Reading Mutations in a Minibinder for FliT

The target is the flagellar protein FliT from Pseudomonadota: MASALAYSLVDQYCVARDALNEVDSDLGCISALLADVADKIVDDPDSLSPESLQQWPSHEAIRSMIRARKHYHDAMQAAWTHMTDKDRRTVGRMPPFGASDPTRPLI

The starting minibinder is: SEIAKYILKIAKTLVVMYRSAKKVGDEELAEQIKKALKKWYSALKILIDLSKDDEDAQDTLETAKTLIKEAIEQ

Modelled complex:
């Protein structure tokens, strides 16, 4: 019997998914910059400049993003775990935790 | 020398990312960041060799390299 709560498990899943995607976009940008700097150190250290290196988030902003990422991923998984097969077909897929997403901050 | 200070700041940011991922128990993210830490360690070794005539830059880069090694080895 489906719950009559304030919003459905599908709604809970989608809200968490959208928040996770936003955090992952921010982390992906940071990771791409980190990789670019490492590549420049190896390949062209003379191209490094203070201007290219100045704009970094604070350490607390980083901690908050990583806590938020974990929180939203866990919320997606929790919603998914309790969904019916019908609900799951509505959202289409298991949460694709970042390990399966090649656009995540990787080497 | 100014570049070395920014590189140290960025290395500290990467270490914070790694430790934060481990603290929240996100082992998949932590492993991805660890790969980035290892790449940075190797890059810093090269940059330290290239900076032999700038003692202040070497000291700063050695600090960054040490922070990364300690984070990886924990």
């Amino acid at each position: 019997m489906a719950s009559a709560l304030a919003y459905s498990l599908v709604d809970q899943y989608c809200v968490a998914r959208d928040a996770l995607n936003e955090v992952d976009s921010d982390l992906g940008c940071i990771s791409a910059l980190l990789a670019d700097v490492a590549d420049k150190i190896v390949d062209d250290p003379d191209s490094l400049s203070p201007e290219s290196l100045q704009q970094w988030p604070s350490h607390e902003a980083i901690r908050s993003m990583i806590r938020a990422r974990k929180h939203y991923h866990d919320a997606m998984q929790a919603a998914w775990t309790h969904m019916t097969d019908k609900d799951r077909r509505t959202v289409g897929r298991m949460p694709p935790f970042g390990a399966s997403d090649p656009t995540r901050p990787l080497i | 020398s100014e570049i070395a200070k920014y590189i140290l700041k960025i290395a500290k940011t990467l270490v914070v990312m790694y430790r934060s991922a481990k603290k929240v128990g996100d082992e998949e993210l932590a492993e991805q960041i660890k790969k980035a830490l290892k790449k940075w360690y190797s890059a810093l070794k090269i940059l330290i060799d290239l900076s032999k005539d700038d003692e202040d830059a070497q000291d700063t880069l050695e600090t960054a390299k040490t922070l990364i090694k300690e984070a990886i080895e924990q």

All structures and outcomes here come from computer prediction, and none has been measured in an experiment.

Binder I10, in the first helix, rests against target L53 and W56. Is I10L likely to hurt the interaction?

Prediction: No, it should help a great deal. Leucine keeps those partners and also reaches target L34 and V37. Both side chains are hydrophobic and equal in size, so the gain probably comes from shape, with leucine branching farther from the backbone. This mutant becomes the reference, the design that new mutations are built on and compared with.

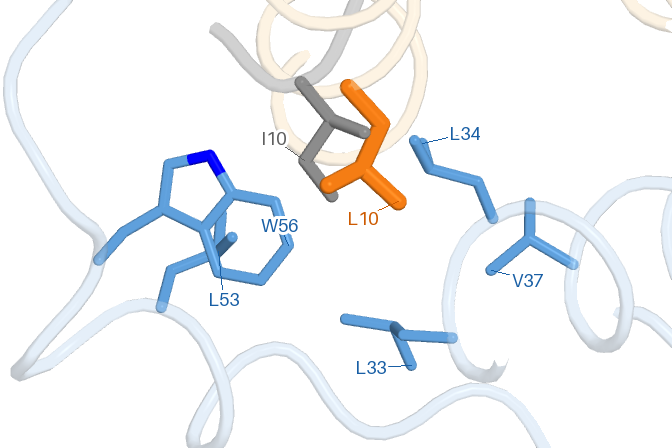
I10L beside target L34, V37, L53 and W56, with the old side chain gray, the new one orange and the target's residues blue. The close-ups each come from a single predicted structure, whose polar contacts are dashed; the text follows the consensus of the predictions, so the two can differ.

Binder V16 lies against target H59 and I62, and binder S20 against target R63 and I66. In the second helix, binder L29 grazes target I66 and R69, and binder I33 grazes target L106. Would V16I/S20K/L29Q/I33M bind better or worse?

Prediction: Far worse. The mutant cannot be placed reliably on the target, so there are no new contacts to read. Lysine near the target's arginines may be repelled, but no single mutation can be blamed. The reference stays.

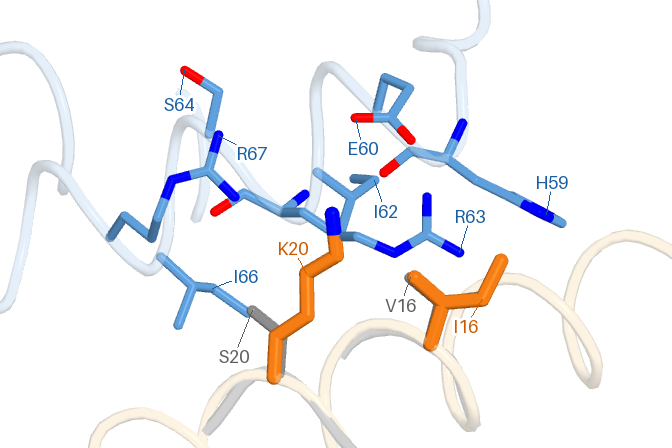
V16I and S20K, laid onto the earlier design's pose, near target H59, I62, R63, I66 and R67.

Take binder V16 alone, with its contacts to target H59 and I62. Is V16Y expected to hold on as well as the reference?

Prediction: No, it holds on much less well and is dropped. Tyrosine touches target H59 and R63 but loses I62, while binder K9 and T13 lose target W56. The ring is probably too bulky here and disturbs how the first helix sits.

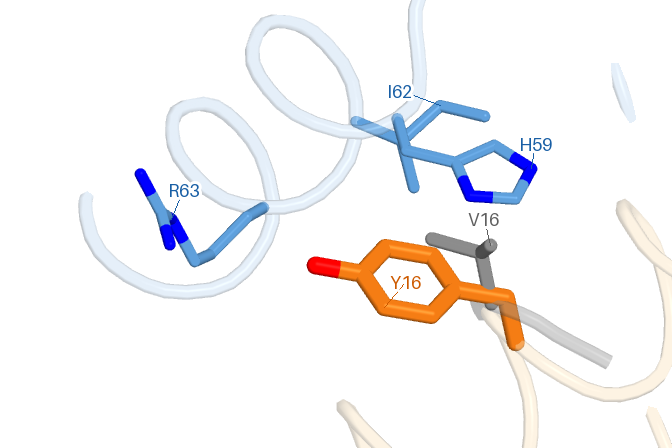
V16Y with target H59, I62 and R63.

Binder A43, in the second helix, touches target I41. What is the expected affinity change for A43L?

Prediction: None to speak of, so alanine stays. Leucine adds target A38, but binder K39 loses that same residue and binder W40 loses its hydrogen bond to the backbone of target L34. The gains and losses may simply cancel.

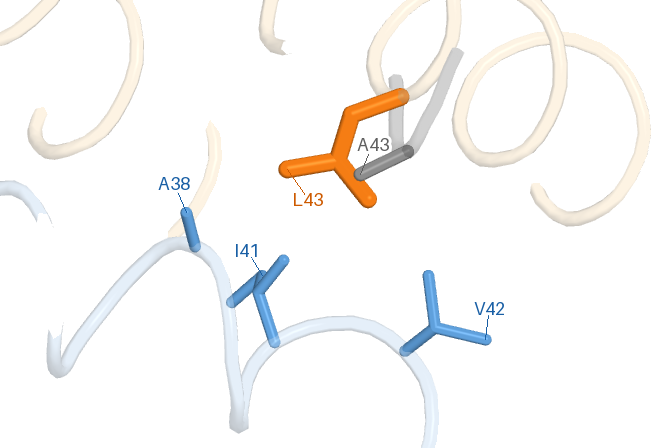
A43L with target A38, I41 and V42.

Near the start of the first helix, binder I3 sits against target P50. Is I3L likely to weaken the interaction?

Prediction: Yes, it likely does, and it is set aside. Leucine trades target P50 for L48, and binder K9 loses target W56. The swap that helped at position 10 seems to fit less well here, though the contacts do not clearly show why.

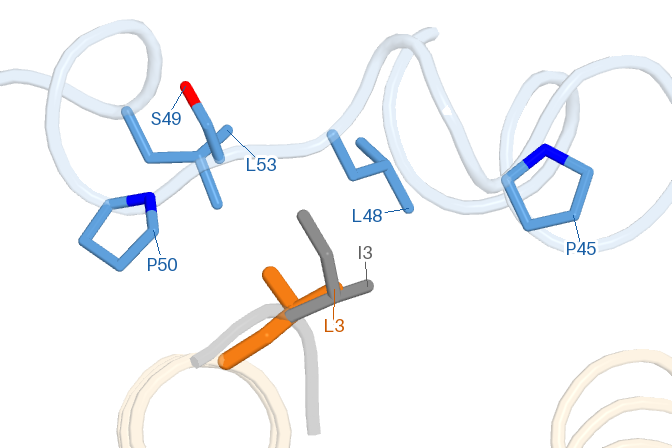
I3L with target L48, S49, P50 and L53.

Binder A36, in the second helix, has no consistent partner on the target. Would A36L be predicted to bind better or worse?

Prediction: Better. Leucine reaches target S31, L34 and A35. It probably fills space that alanine left empty and buries more nonpolar surface. This mutant, carrying I10L/A36L, becomes the reference.

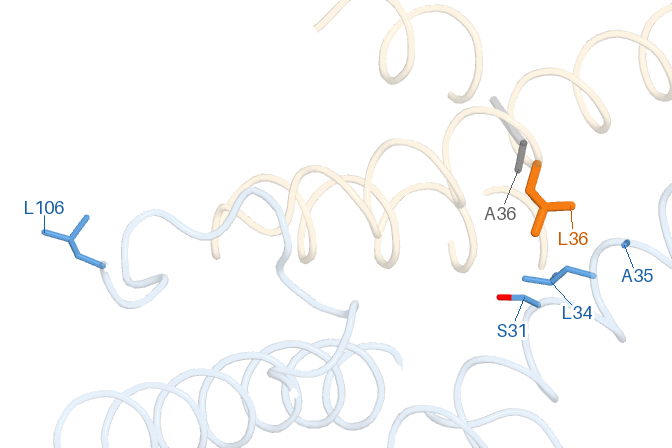
A36L with target S31, L34, A35 and L106.

Binder I3 now touches target L48 and P50, and binder T13 hydrogen bonds to target H59 and touches I62. Binder S20 meets target R63 and I66, while binder S51, in a loop, makes no lasting contact. Should I3E/T13S/S20E/S51A hold on as well as before?

Prediction: Yes, about as well, and the reference is unchanged. Binder E20 forms a salt bridge with target R67, but binder E3 lands near the like charge of target D46. Binder S13 shifts its hydrogen bond to target W56, and binder A51 still has no steady partner. A favorable charge pair may be offsetting an unfavorable one.

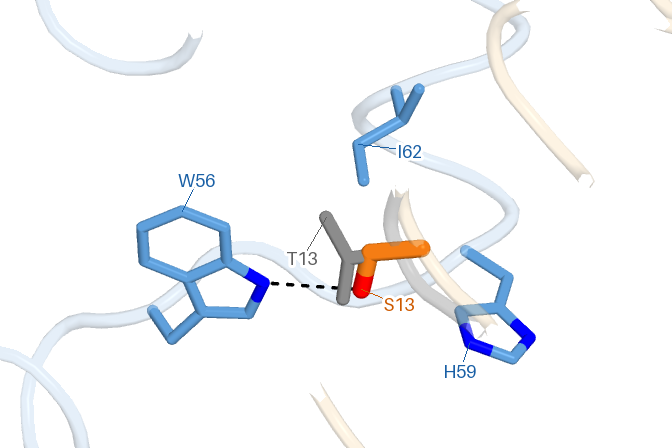
T13S with target W56, H59 and I62.

Binder K12 only brushes target H59, and binder I33 has no regular contact. Binder T13 still meets target H59 and I62, and binder S20 target R63 and I66. What is the expected affinity change for K12Q/T13K/S20E/I33Y?

Prediction: An increase. Binder K13 lies along target W56 and I62 and hydrogen bonds to the backbone of P57, while binder E20 again pairs with target R67. Binder Q12 stays marginal, and binder Y33 lightly touches target L27, S31 and I66. Lysine plausibly suits its site by combining a nonpolar stem with a polar tip, but the credit belongs to the set. All four mutations join the reference.

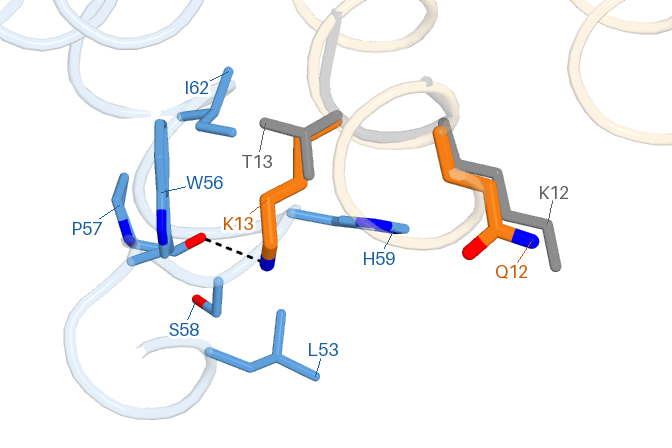
T13K and K12Q with target W56, P57, H59 and I62.

Binder E2 touches target P50. Binder Y6 covers target L48, S49, P50 and L53 and hydrogen bonds to W56. Binder K13 meets target W56, P57 and I62, and binder W40 spans target L34, V37, A38 and I41. Is E2D/Y6V/K13A/W40M likely to hurt the interaction?

Prediction: Yes, it likely does, so it is not kept. Binder D2 retains target P50, but binder V6 keeps only target P50 and L53. Binder A13 hardly reaches the target, and binder M40 meets only target A38. Shrinking several side chains probably costs both packing and hydrogen bonds, in shares we cannot separate.

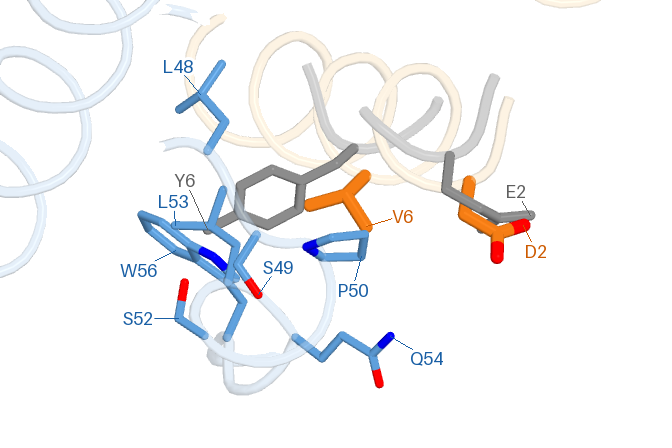
Y6V and E2D with target L48, S49, P50, L53 and W56.

Binder Y6 sits by target P50 and bonds to W56. Binder E20 and K39 form salt bridges with target R67 and D39, respectively, and binder L44 skims target I41. Would Y6W/E20K/K39R/L44F bind better or worse?

Prediction: Far worse, and it is discarded. No trustworthy bound arrangement emerges. Lysine at binder position 20 is again a suspect, since it reverses the charge facing target R67, but the larger rings could also crowd the interface.

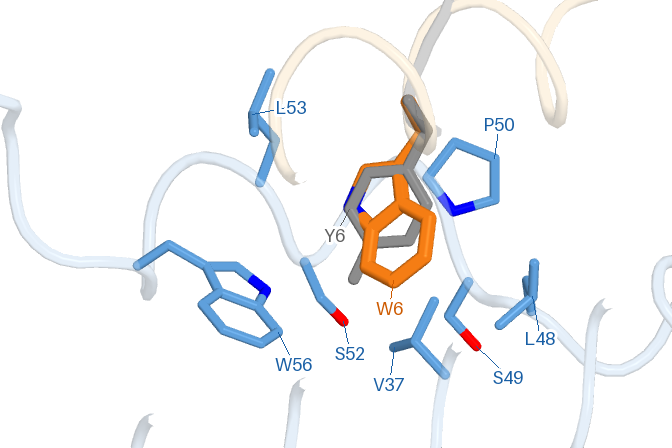
Y6W, laid onto the earlier design's pose, near target L48, P50, L53 and W56.

Binder A43 now touches both target A38 and I41. Is A43Y expected to hold on as well as the reference?

Prediction: Yes, about equally well, so the reference stands. Tyrosine adds target V42, but binder I46 loses it, and binder L36 loses target L34. The ring seems to redistribute contacts without improving the fit.

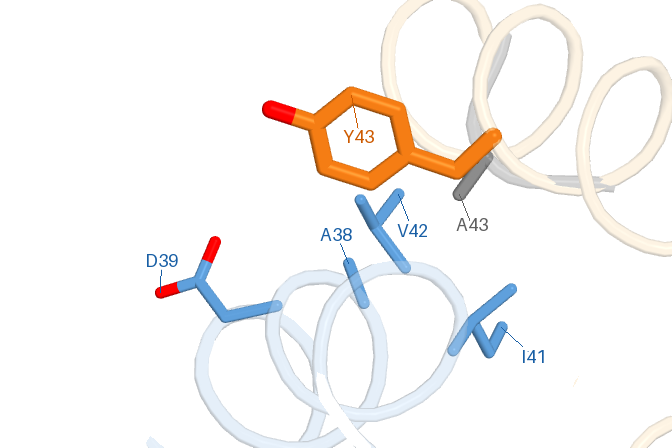
A43Y with target A38, D39, I41 and V42.

Stay with binder A43, against target A38 and I41. What is the expected affinity change for A43S?

Prediction: Essentially none, and alanine remains. Serine keeps both partners and hydrogen bonds to the backbone of target A38. That bond may only repay the cost of taking a hydroxyl out of water. With leucine and tyrosine also neutral, this position looks tolerant.

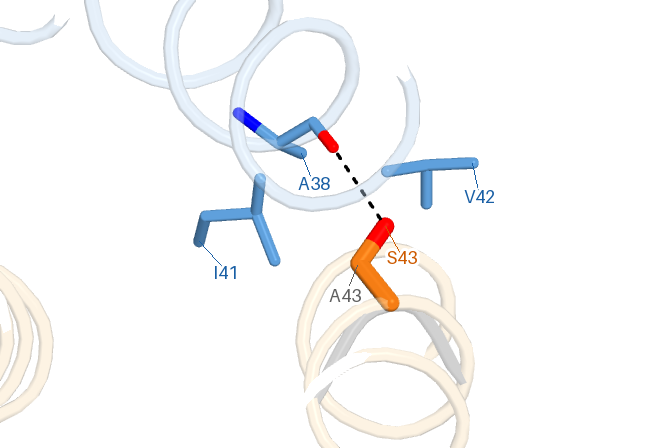
A43S with target A38, I41 and V42.

Binder E2, at the tip of the first helix, touches target P50. Is E2I likely to hurt the interaction?

Prediction: No, it probably stays the same, and the mutation is not adopted. Isoleucine touches the same proline and nothing new. At this edge of the interface, charge and hydrophobicity appear to matter little.

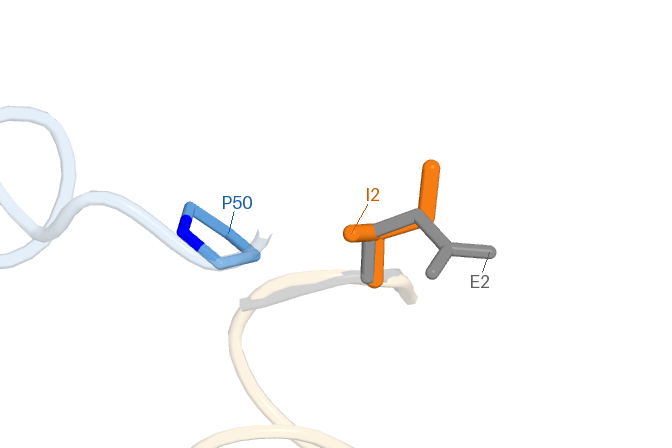
E2I with target P50.

Binder W40 spreads over target L34, V37, A38 and I41 and hydrogen bonds to the backbone of L34. Would W40V be predicted to bind better or worse?

Prediction: Far worse, so tryptophan stays. Valine reaches only target A38 and has no side-chain donor for the hydrogen bond. Binder Y6 also loses its bond to target W56. This patch probably needs a broad side chain, which fits the similar loss of contacts with methionine.

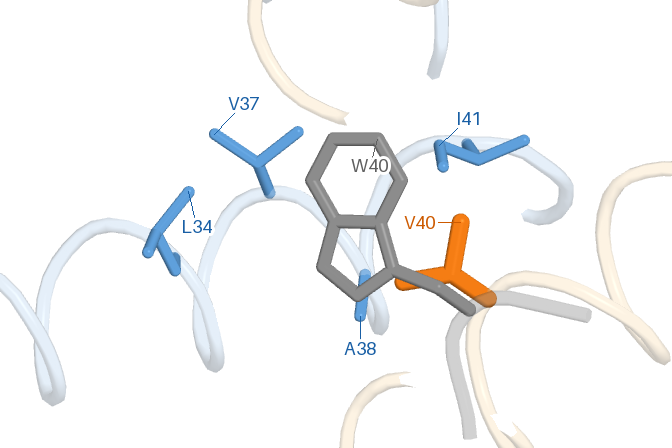
W40V with target L34, V37, A38 and I41.

Toward the end of the second helix, binder L47 touches target I41 and P45. Should L47V hold on as well as before?

Prediction: Yes, about as well, and the reference keeps leucine. The shorter valine retains target I41 and gives up P45, which suggests that the proline contact contributes little.

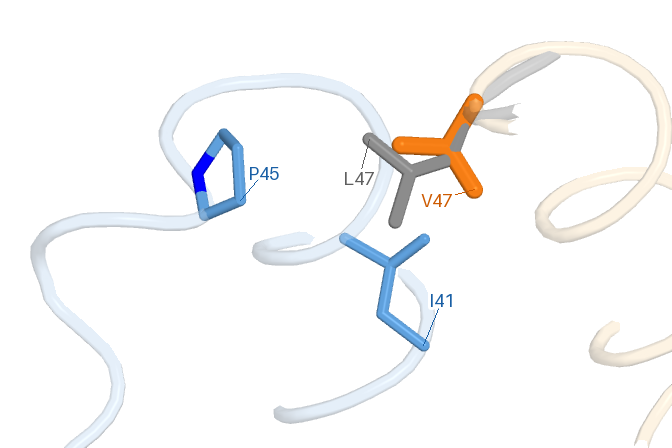
L47V with target I41 and P45.

Binder I3 touches target P50, and binder K13 meets target W56, P57 and I62. Binder E20 lies against target R63 and I66 and pairs with R67, while binder A43 touches target A38 and I41. What is the expected affinity change for I3L/K13Y/E20A/A43L?

Prediction: A decrease, so it is not kept. Binder L3 moves to target I41, and binder A20 loses the salt bridge. Binder Y13 keeps lysine's partners and adds target H59, while binder L43 keeps alanine's. The lost charge pair and I3L, unfavorable earlier on its own, are plausible causes, but neither is isolated here.

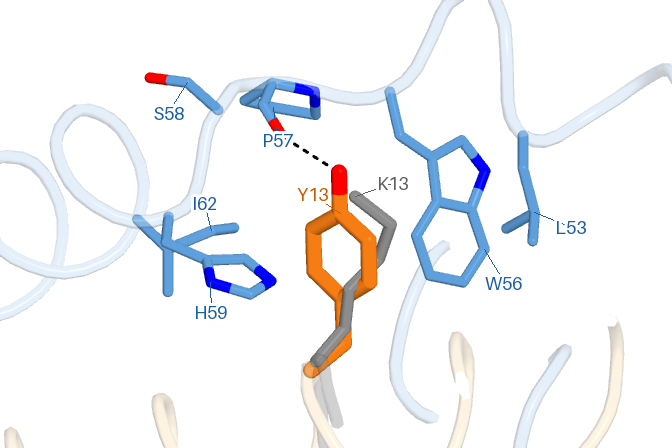
K13Y with target W56, P57, H59 and I62.

The best design overall carries I10L/K12Q/T13K/S20E/I33Y/A36L. It has a confidently modelled interface and is predicted to bind far better than the starting design.

Its sequence is: SEIAKYILKLAQKLVVMYREAKKVGDEELAEQYKKLLKKWYSALKILIDLSKDDEDAQDTLETAKTLIKEAIEQ

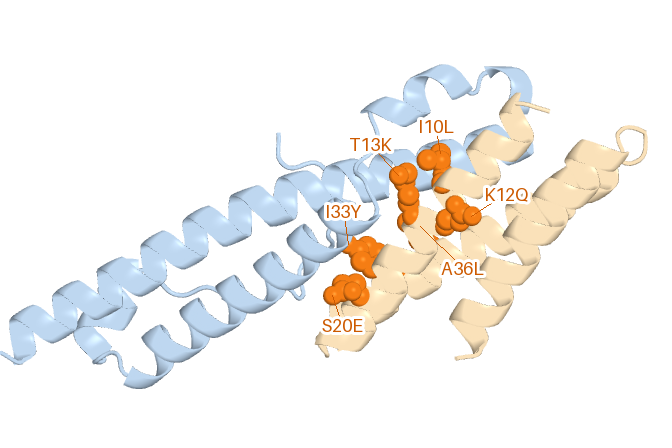
The whole final complex, with the target pale blue, the binder pale orange and the side chains that differ from the start as orange spheres.

What, then, does FliT want from a binder? The predictions favor well-shaped hydrophobic side chains on the surface formed by target L34, V37, A38, I41 and W56. Single mutations give the clearest support, pointing to leucine at binder positions 10 and 36 and tryptophan at 40. They also favor valine over tyrosine at 16 and isoleucine over leucine at 3.

With less certainty, because the evidence comes from combined mutations, they favor binder Y6 and K13, which join packing to hydrogen bonds around target W56 and P57, and binder E20 opposite target R67. Binder positions 2, 43 and 47 tolerate the substitutions tried, with no predicted gain. The changes to avoid are shrinking binder W40, putting a bulky ring at binder position 16 and, probably, placing a positive charge at binder position 20.